Researcher: The target is a WYL domain-containing protein from Pseudomonadota: MNYAQEQRLRFIDCMLVYYGRIGRKEVCDFFAVSGPTATRDFRLYSEVAPDNLVMDRASKAWIKSARFKRVYQ

The starting nanobody, numbered sequentially rather than by an antibody scheme, is: QVQLVESGGGLVQAGGSLRLSCAASGSNVSDIPVGWYRQAPGKQRDFLAVIMPLGTILYADSVKGRFTISRDNAKNTAYLQMNSLKVEDTAVYYCAALVDLGEFIRYWGQGTQVTVSS

The two are predicted to dock like this:
Amino acid sequence: MNYAQEQRLRFIDCMLVYYGRIGRKEVCDFFAVSGPTATRDFRLYSEVAPDNLVMDRASKAWIKSARFKRVYQ
Amino acid sequence: QVQLVESGGGLVQAGGSLRLSCAASGSNVSDIPVGWYRQAPGKQRDFLAVIMPLGTILYADSVKGRFTISRDNAKNTAYLQMNSLKVEDTAVYYCAALVDLGEFIRYWGQGTQVTVSS
Repeated sequence: MNYAQEQRLRFIDCMLVYYGRIGRKEVCDFFAVSGPTATRDFRLYSEVAPDNLVMDRASKAWIKSARFKRVYQ
Repeated sequence: QVQLVESGGGLVQAGGSLRLSCAASGSNVSDIPVGWYRQAPGKQRDFLAVIMPLGTILYADSVKGRFTISRDNAKNTAYLQMNSLKVEDTAVYYCAALVDLGEFIRYWGQGTQVTVSS
């Protein structure tokens, strides 16, 4: 995992803590990265913290799970 | 309803430093992600740094170690300290605030020009 990707994972973690949700579009727009890049970011985040995310299929956003535990400090 | 006003830009020689300010109103900088971006002529707007409500700070790889984001909650102001400036740092610098009202809304300032001469 490179520095840029780690920063995006920290962002995902923080947005889940503060707002309770985060989508692919927000990562793309915030960091100016491609859709496939943001998809890989969420996949890696889910590998690090498999119990943290629940997909809301209606909004296509990831929602903080009841078992959420902060990955980054 | 959030308003952001950037200041502190100007002309500086390469190797020099500048401190940009982003004065906010309509929301507290401690309650929302506040970040800095820049846009050079003919280029896309680039992410530089963000400070999150809980204190987490993130940097773009291109500015890590040279730029420092901070905030002063009493003055409701975010800052970008830019050191070791290079000609390629020449751009209009924008601060932005990210608000979640069910759909993330980003408010932008008007921008402040930074020109780095060789």

Modeller: Every structure and binding outcome here is a computer prediction, with nothing measured.

Researcher: What does L58F do in the binder's CDR2?

Modeller: Predicted affinity falls sharply. Leu58 rests against the target's Gln7, Arg10 and Phe11. The mutant cannot be placed reliably on the target, so there are no new contacts to interpret, though the ring may be too bulky for this spot.

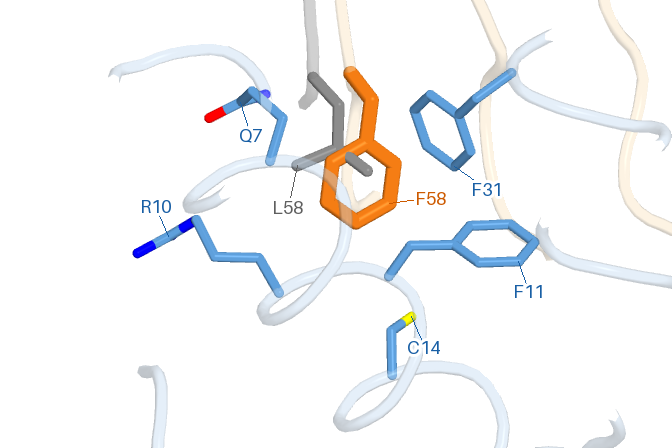
L58F is shown near target Gln7, Arg10 and Phe11, with the old side chain gray, the new one orange and target residues blue. Here and below, any dashes link polar atoms that lie close in one sampled model; the text follows the consensus of the predictions, so the two can differ.

Researcher: And E103R, in CDR3?

Modeller: The modelled interaction gets much stronger, and this mutant becomes the template. Glu103 only grazes target Arg21, and Arg103 has no lasting partner, so direct contacts don't explain the gain. Elsewhere, binder Leu101 meets target Tyr19, binder Phe104 reaches target Phe30, and the backbone hydrogen bond from binder Tyr59 moves from target Tyr3 to Gln7. Binder Asp100 lets go of target Tyr19 and Arg21.

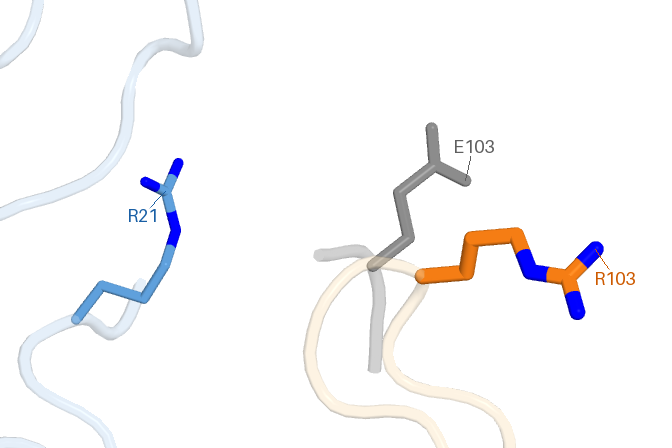
E103R is shown with target Arg21.

Researcher: How does L58I fare on that template?

Modeller: Predicted binding is greatly reduced. Isoleucine keeps leucine's partners and adds target Phe31, but binder Tyr59 loses its bond to target Gln7, and binder Arg106 leaves target Phe30. Branching closer to the backbone may displace the neighbouring Tyr59.

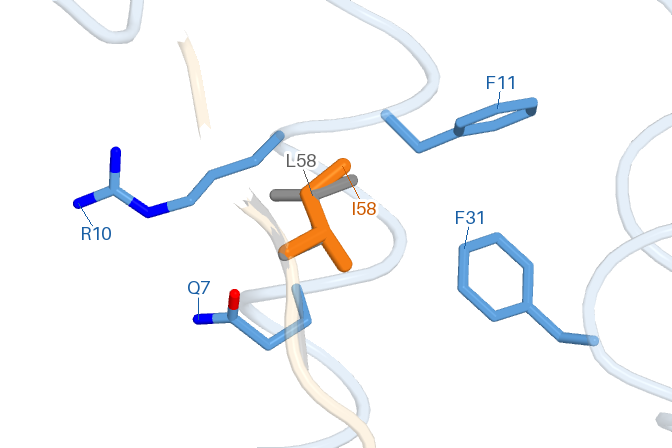
L58I is shown among target Gln7, Arg10, Phe11 and Phe31.

Researcher: What about a small polar residue there, L58S?

Modeller: Predicted affinity decreases. Serine reaches target Gln7 but not Arg10 or Phe11, and binder Tyr59 again loses its hydrogen bond. Binder Asp100 recovers its salt bridge to target Arg21, which apparently cannot make up for the missing nonpolar packing.

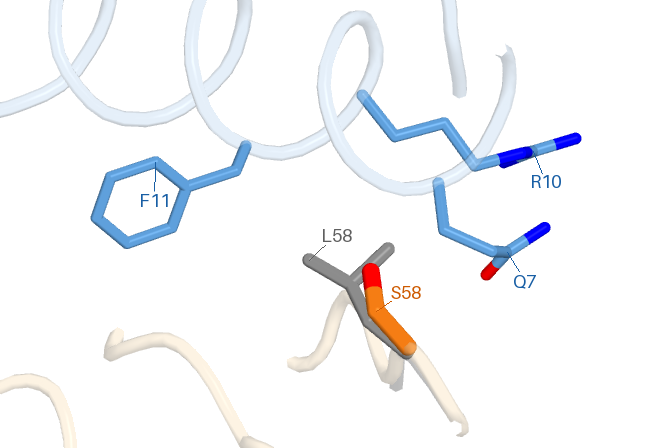
L58S is shown beside target Gln7, Arg10 and Phe11.

Researcher: What happens with L98Y/F104Y in CDR3?

Modeller: This mutant is expected to be a weaker binder. Position 98 trades target Met15 for Phe30. Phe104 lies against target Phe11, Met15, Glu26 and Phe30, whereas Tyr104 sits by Lys25 and Asp29. Leaving the hydrophobic surface around Met15 may be costly, but the swaps' effects can't be separated.

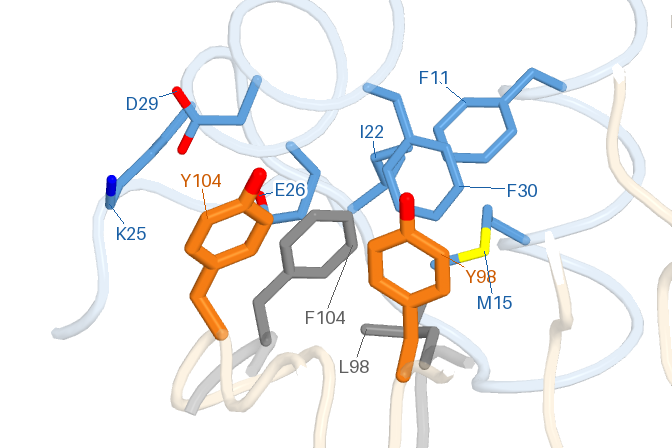
L98Y/F104Y is shown with target residues including Met15, Lys25, Asp29 and Phe30.

Researcher: And P33L/F104Y, which brings in CDR1?

Modeller: The modelled interaction gets weaker. Leu33 keeps proline's contact with target Tyr19 and adds Met15 and Phe30. Tyr104 lies along target Glu26 and Asp29 and hydrogen-bonds to the Phe30 backbone, but gives up Phe11 and Met15. F104Y is shared with the previous mutant, which makes it a suspect without isolating it.

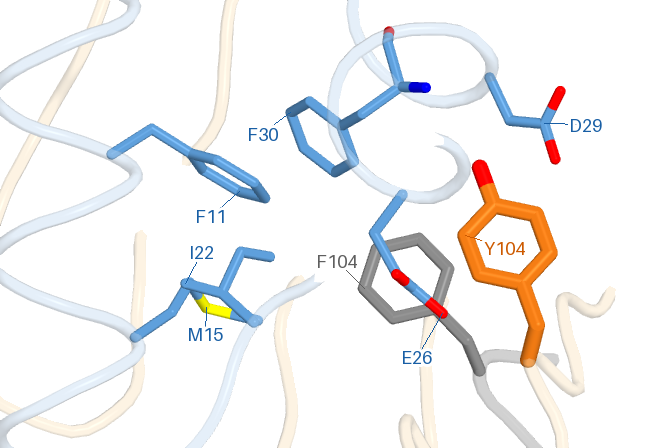
F104Y is shown near target Phe11, Met15, Glu26, Asp29 and Phe30.

Researcher: What comes of I32N/T56I, in CDR1 and CDR2?

Modeller: Predicted affinity rises, and both swaps join E103R in the template. Ile32 has no stable partner, while Asn32 brushes target Tyr19. Ile56 sits on target Cys14, as threonine does. Target Tyr19 gains a hydrogen bond to the backbone of binder Asp31 and exchanges binder Leu101 for Asp100. Target Phe30 now meets binder Leu98 instead of Phe104 and Arg106. This rearrangement may be the benefit, though neither swap can take sole credit.

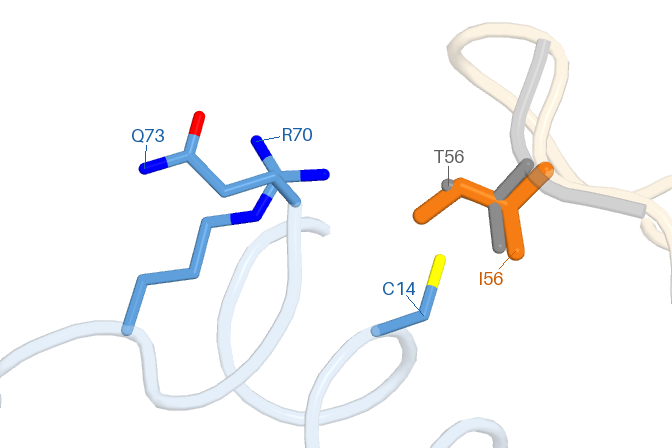
T56I is shown with target Cys14, Arg70 and Gln73.

Researcher: What does F104Y do alone?

Modeller: Predicted affinity decreases steeply. In this template, Phe104 touches target Met15, Tyr19, Arg21 and Glu26. Tyr104 lies against Glu26 and Asp29 instead, bonding to the Glu26 backbone. The binder also loses the Asp31 bond to target Tyr19 and the Asp100 salt bridge to target Arg21, which this template has. The hydroxyl probably needs a polar partner and draws the ring away from Met15.

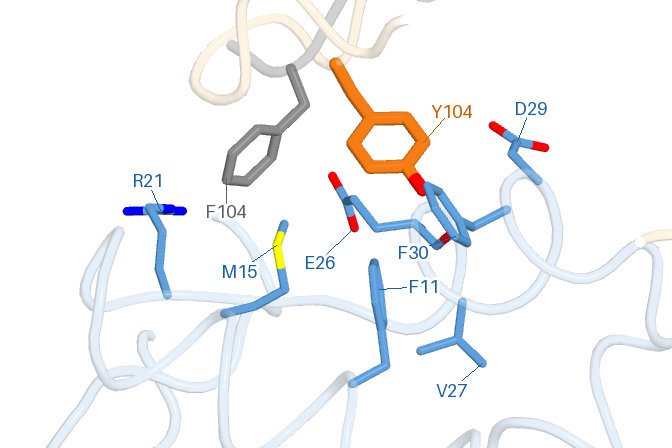
F104Y is shown with target residues including Met15, Arg21, Glu26 and Asp29.

Researcher: How does L58S behave with I32N/T56I in place?

Modeller: It is expected to be a much weaker binder. Ser58 hydrogen-bonds to target Gln7, but leucine's packing with Arg10 and Phe11 disappears, as does the backbone bond from binder Tyr59. A new hydrogen bond seems poor compensation for those losses.

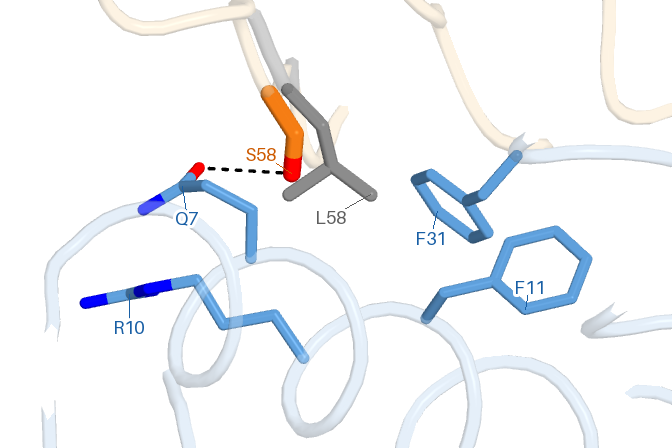
L58S is shown among target Gln7, Arg10, Phe11 and Phe31.

Researcher: And serine nearby, with I56S?

Modeller: Predicted binding is essentially unchanged, so the template keeps Ile56. Isoleucine leans on target Cys14, whereas serine only skims Cys14, Arg70 and Gln73. That packing appears to contribute little.

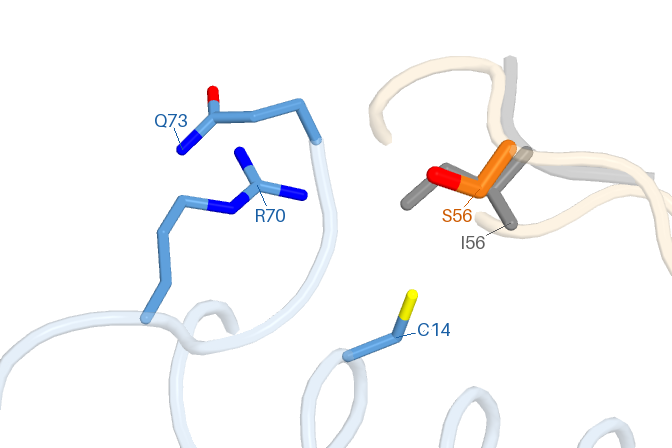
I56S is shown beside target Cys14, Arg70 and Gln73.

Researcher: What about I57F/D100M?

Modeller: Predicted affinity holds about level, and neither swap is kept. Either residue at 57 hardly reaches target Gln7. Met100 preserves aspartate's contact with target Tyr19 but cannot form its salt bridge to Arg21, while binder Asp31 gains a backbone bond to target Tyr18. The bridge looks dispensable, unless the other changes offset its loss.

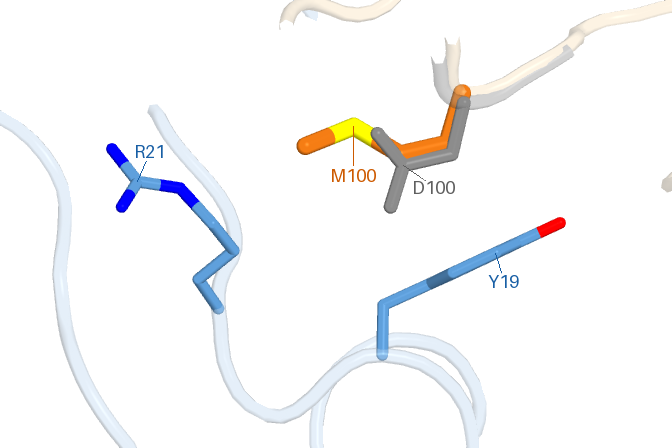
D100M is shown with target Tyr19 and Arg21.

Researcher: How does S30D/L58F turn out?

Modeller: The modelled interaction gets far weaker. Asp30 loses serine's faint contact with target Tyr18. Phe58 retains leucine's partners, but binder Met52 comes off target Cys14, and binder Tyr59 no longer bonds to target Gln7. Given the earlier result for L58F alone, the ring is the likelier cause, perhaps by pushing CDR2 out of position.

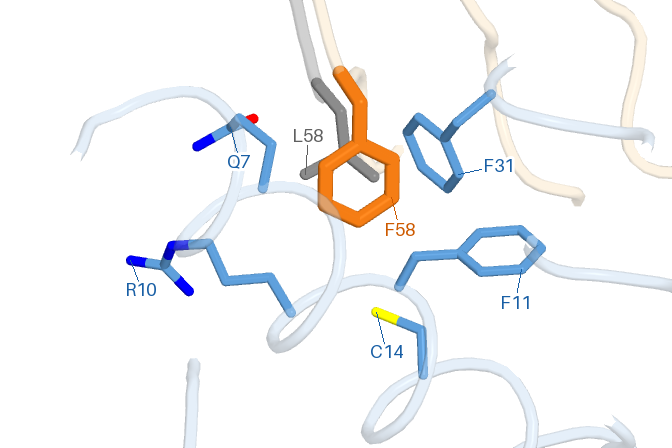
L58F is shown near target Gln7, Arg10, Phe11 and Cys14.

Researcher: What is the effect of P33Y?

Modeller: Predicted binding is strongly reduced. Pro33 sits against target Tyr19 and Phe30, while tyrosine extends to Phe11 and Met15. Binder Met52 loses target Met15, and the backbone bonds from binder Asp31 and Tyr59 go too. CDR3 picks up contacts, but the large ring plausibly crowds out better ones.

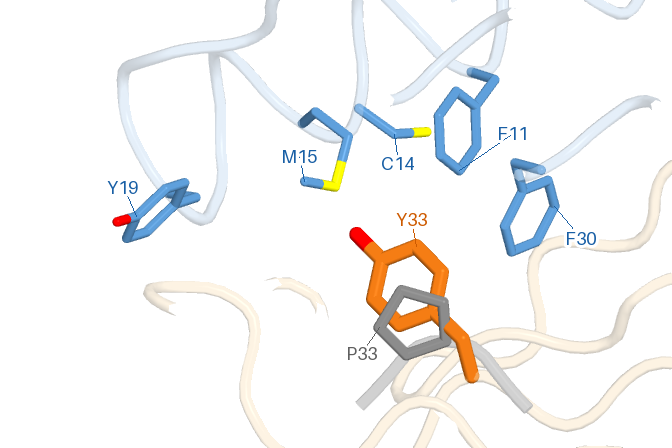
P33Y is shown among target Phe11, Met15, Tyr19 and Phe30.

Researcher: And the proline in CDR2, with P53I?

Modeller: There is a large fall in predicted affinity. Both residues contact target Tyr18, but the binder's Asp31, Met52 and Leu98 lose their respective holds on target Tyr19, Met15 and Phe30, despite new packing by binder Leu101 and Phe104. Proline's constrained backbone may keep the loop in a shape that suits the wider interface.

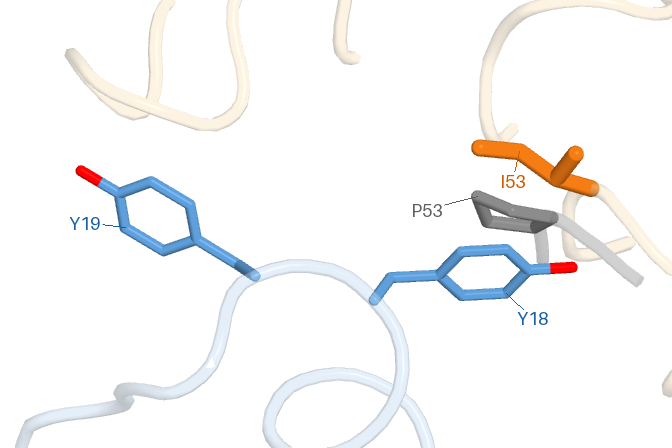
P53I is shown beside target Tyr18 and Tyr19.

Researcher: What does L54G do next door?

Modeller: Predicted affinity increases, and the swap enters the template. Leu54 touches target Val17 and Tyr18, while glycine scarcely meets Tyr18. However, binder Pro53 now also reaches target Tyr19. Removing the side chain, or allowing backbone angles that favor glycine, may let the loop settle more closely.

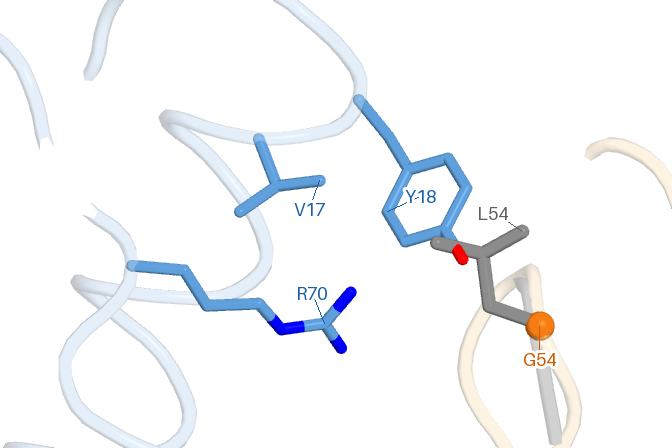
L54G is shown with target Val17, Tyr18 and Arg70.

Researcher: With Gly54 in the loop, what does L58S give?

Modeller: A much weaker modelled interaction. Serine again bonds to target Gln7 while abandoning Arg10 and Phe11. Binder Tyr59 loses its backbone bond, and binder Leu98 leaves target Phe30. The altered loop seems to need leucine's packing just as before.

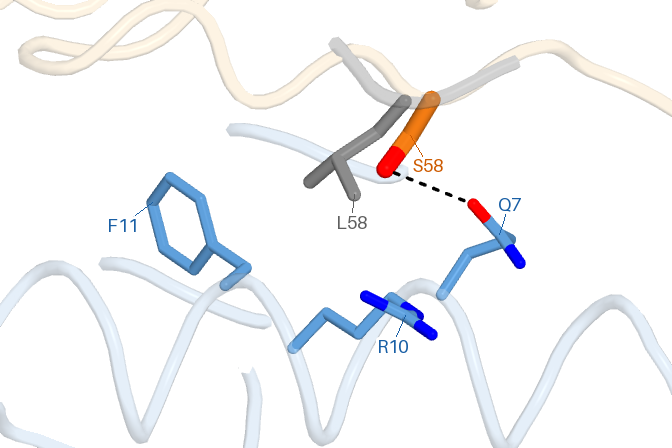
L58S is shown against target Gln7, Arg10 and Phe11.

Researcher: How about R103M/F104D?

Modeller: Predicted affinity falls a long way. Met103 loses arginine's glancing contact with target Arg21. Asp104 gives up the ring's packing around target Met15 and Tyr19 and forms a salt bridge with Lys25, but sits close to the negative Glu26 and Asp29. Binder Asp100 also loses target Tyr19 and Arg21. Repulsion and lost packing are likely causes, although R103M may contribute.

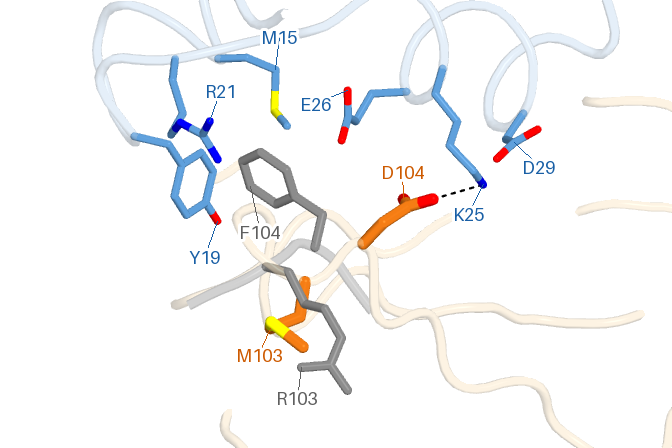
R103M/F104D is shown near target Met15, Arg21, Lys25, Glu26 and Asp29.

Researcher: And N32T/I56T?

Modeller: Predicted binding is about the same, and the template stays. Thr32 brushes target Tyr19 as asparagine does, and Thr56 keeps the contact with target Cys14. Together with I56S, this hints that the earlier gain from I32N/T56I owes more to replacing Ile32, though no mutant isolates that swap.

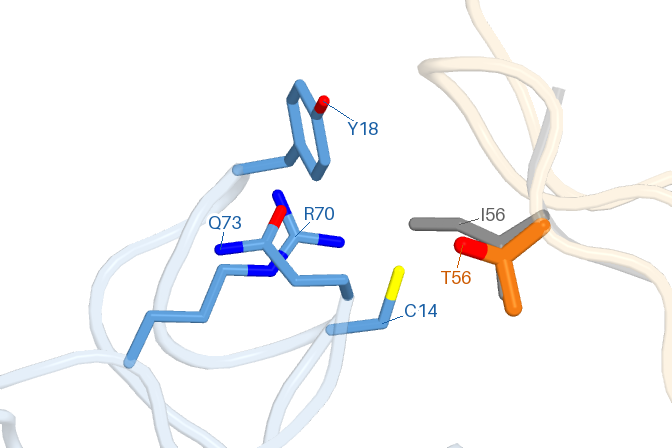
I56T is shown with target Cys14, Tyr18, Arg70 and Gln73.

Researcher: Which design comes out best overall?

Modeller: The one carrying I32N/L54G/T56I/E103R. Its interface is confidently modelled, and it is expected to be a much stronger binder than the starting nanobody.

Its sequence is: QVQLVESGGGLVQAGGSLRLSCAASGSNVSDNPVGWYRQAPGKQRDFLAVIMPGGIILYADSVKGRFTISRDNAKNTAYLQMNSLKVEDTAVYYCAALVDLGRFIRYWGQGTQVTVSS

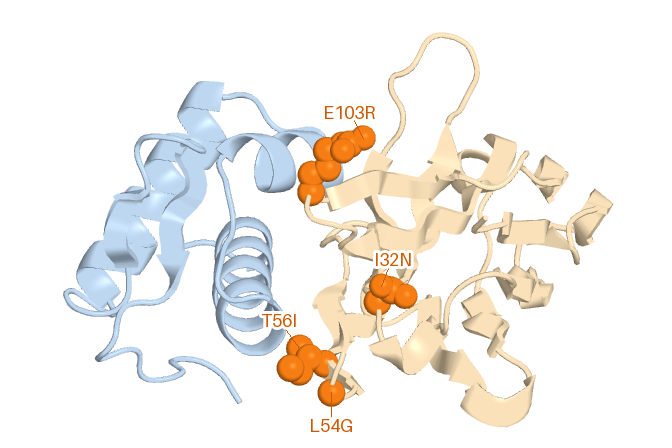
The final complex is shown with the target pale blue, the binder pale orange and the side chains that differ from the start as orange spheres.

Researcher: What does this target want from a binder?

Modeller: The predictions favor closely fitted nonpolar side chains on its helices. The clearest cases are binder Leu58, against target Gln7, Arg10 and Phe11, and binder Phe104, against target Met15, Tyr19, Arg21 and Glu26. They also favor prolines at binder positions 33 and 53, beside target Tyr19, and backbone hydrogen bonds from binder Asp31 and Tyr59 to target Tyr19 and Gln7. Binder Phe47, Val50 and Met52 cover more hydrophobic surface, though no swap tests them.

Predicted gains come at the margins, with arginine at binder position 103, glycine at 54 and possibly a small polar residue at 32. Position 56 accepts isoleucine, threonine or serine. The predictions argue against changing the size or branching of Leu58, adding a hydroxyl or negative charge at 104, or putting bulky residues in place of either proline, even when the swap offers a new contact.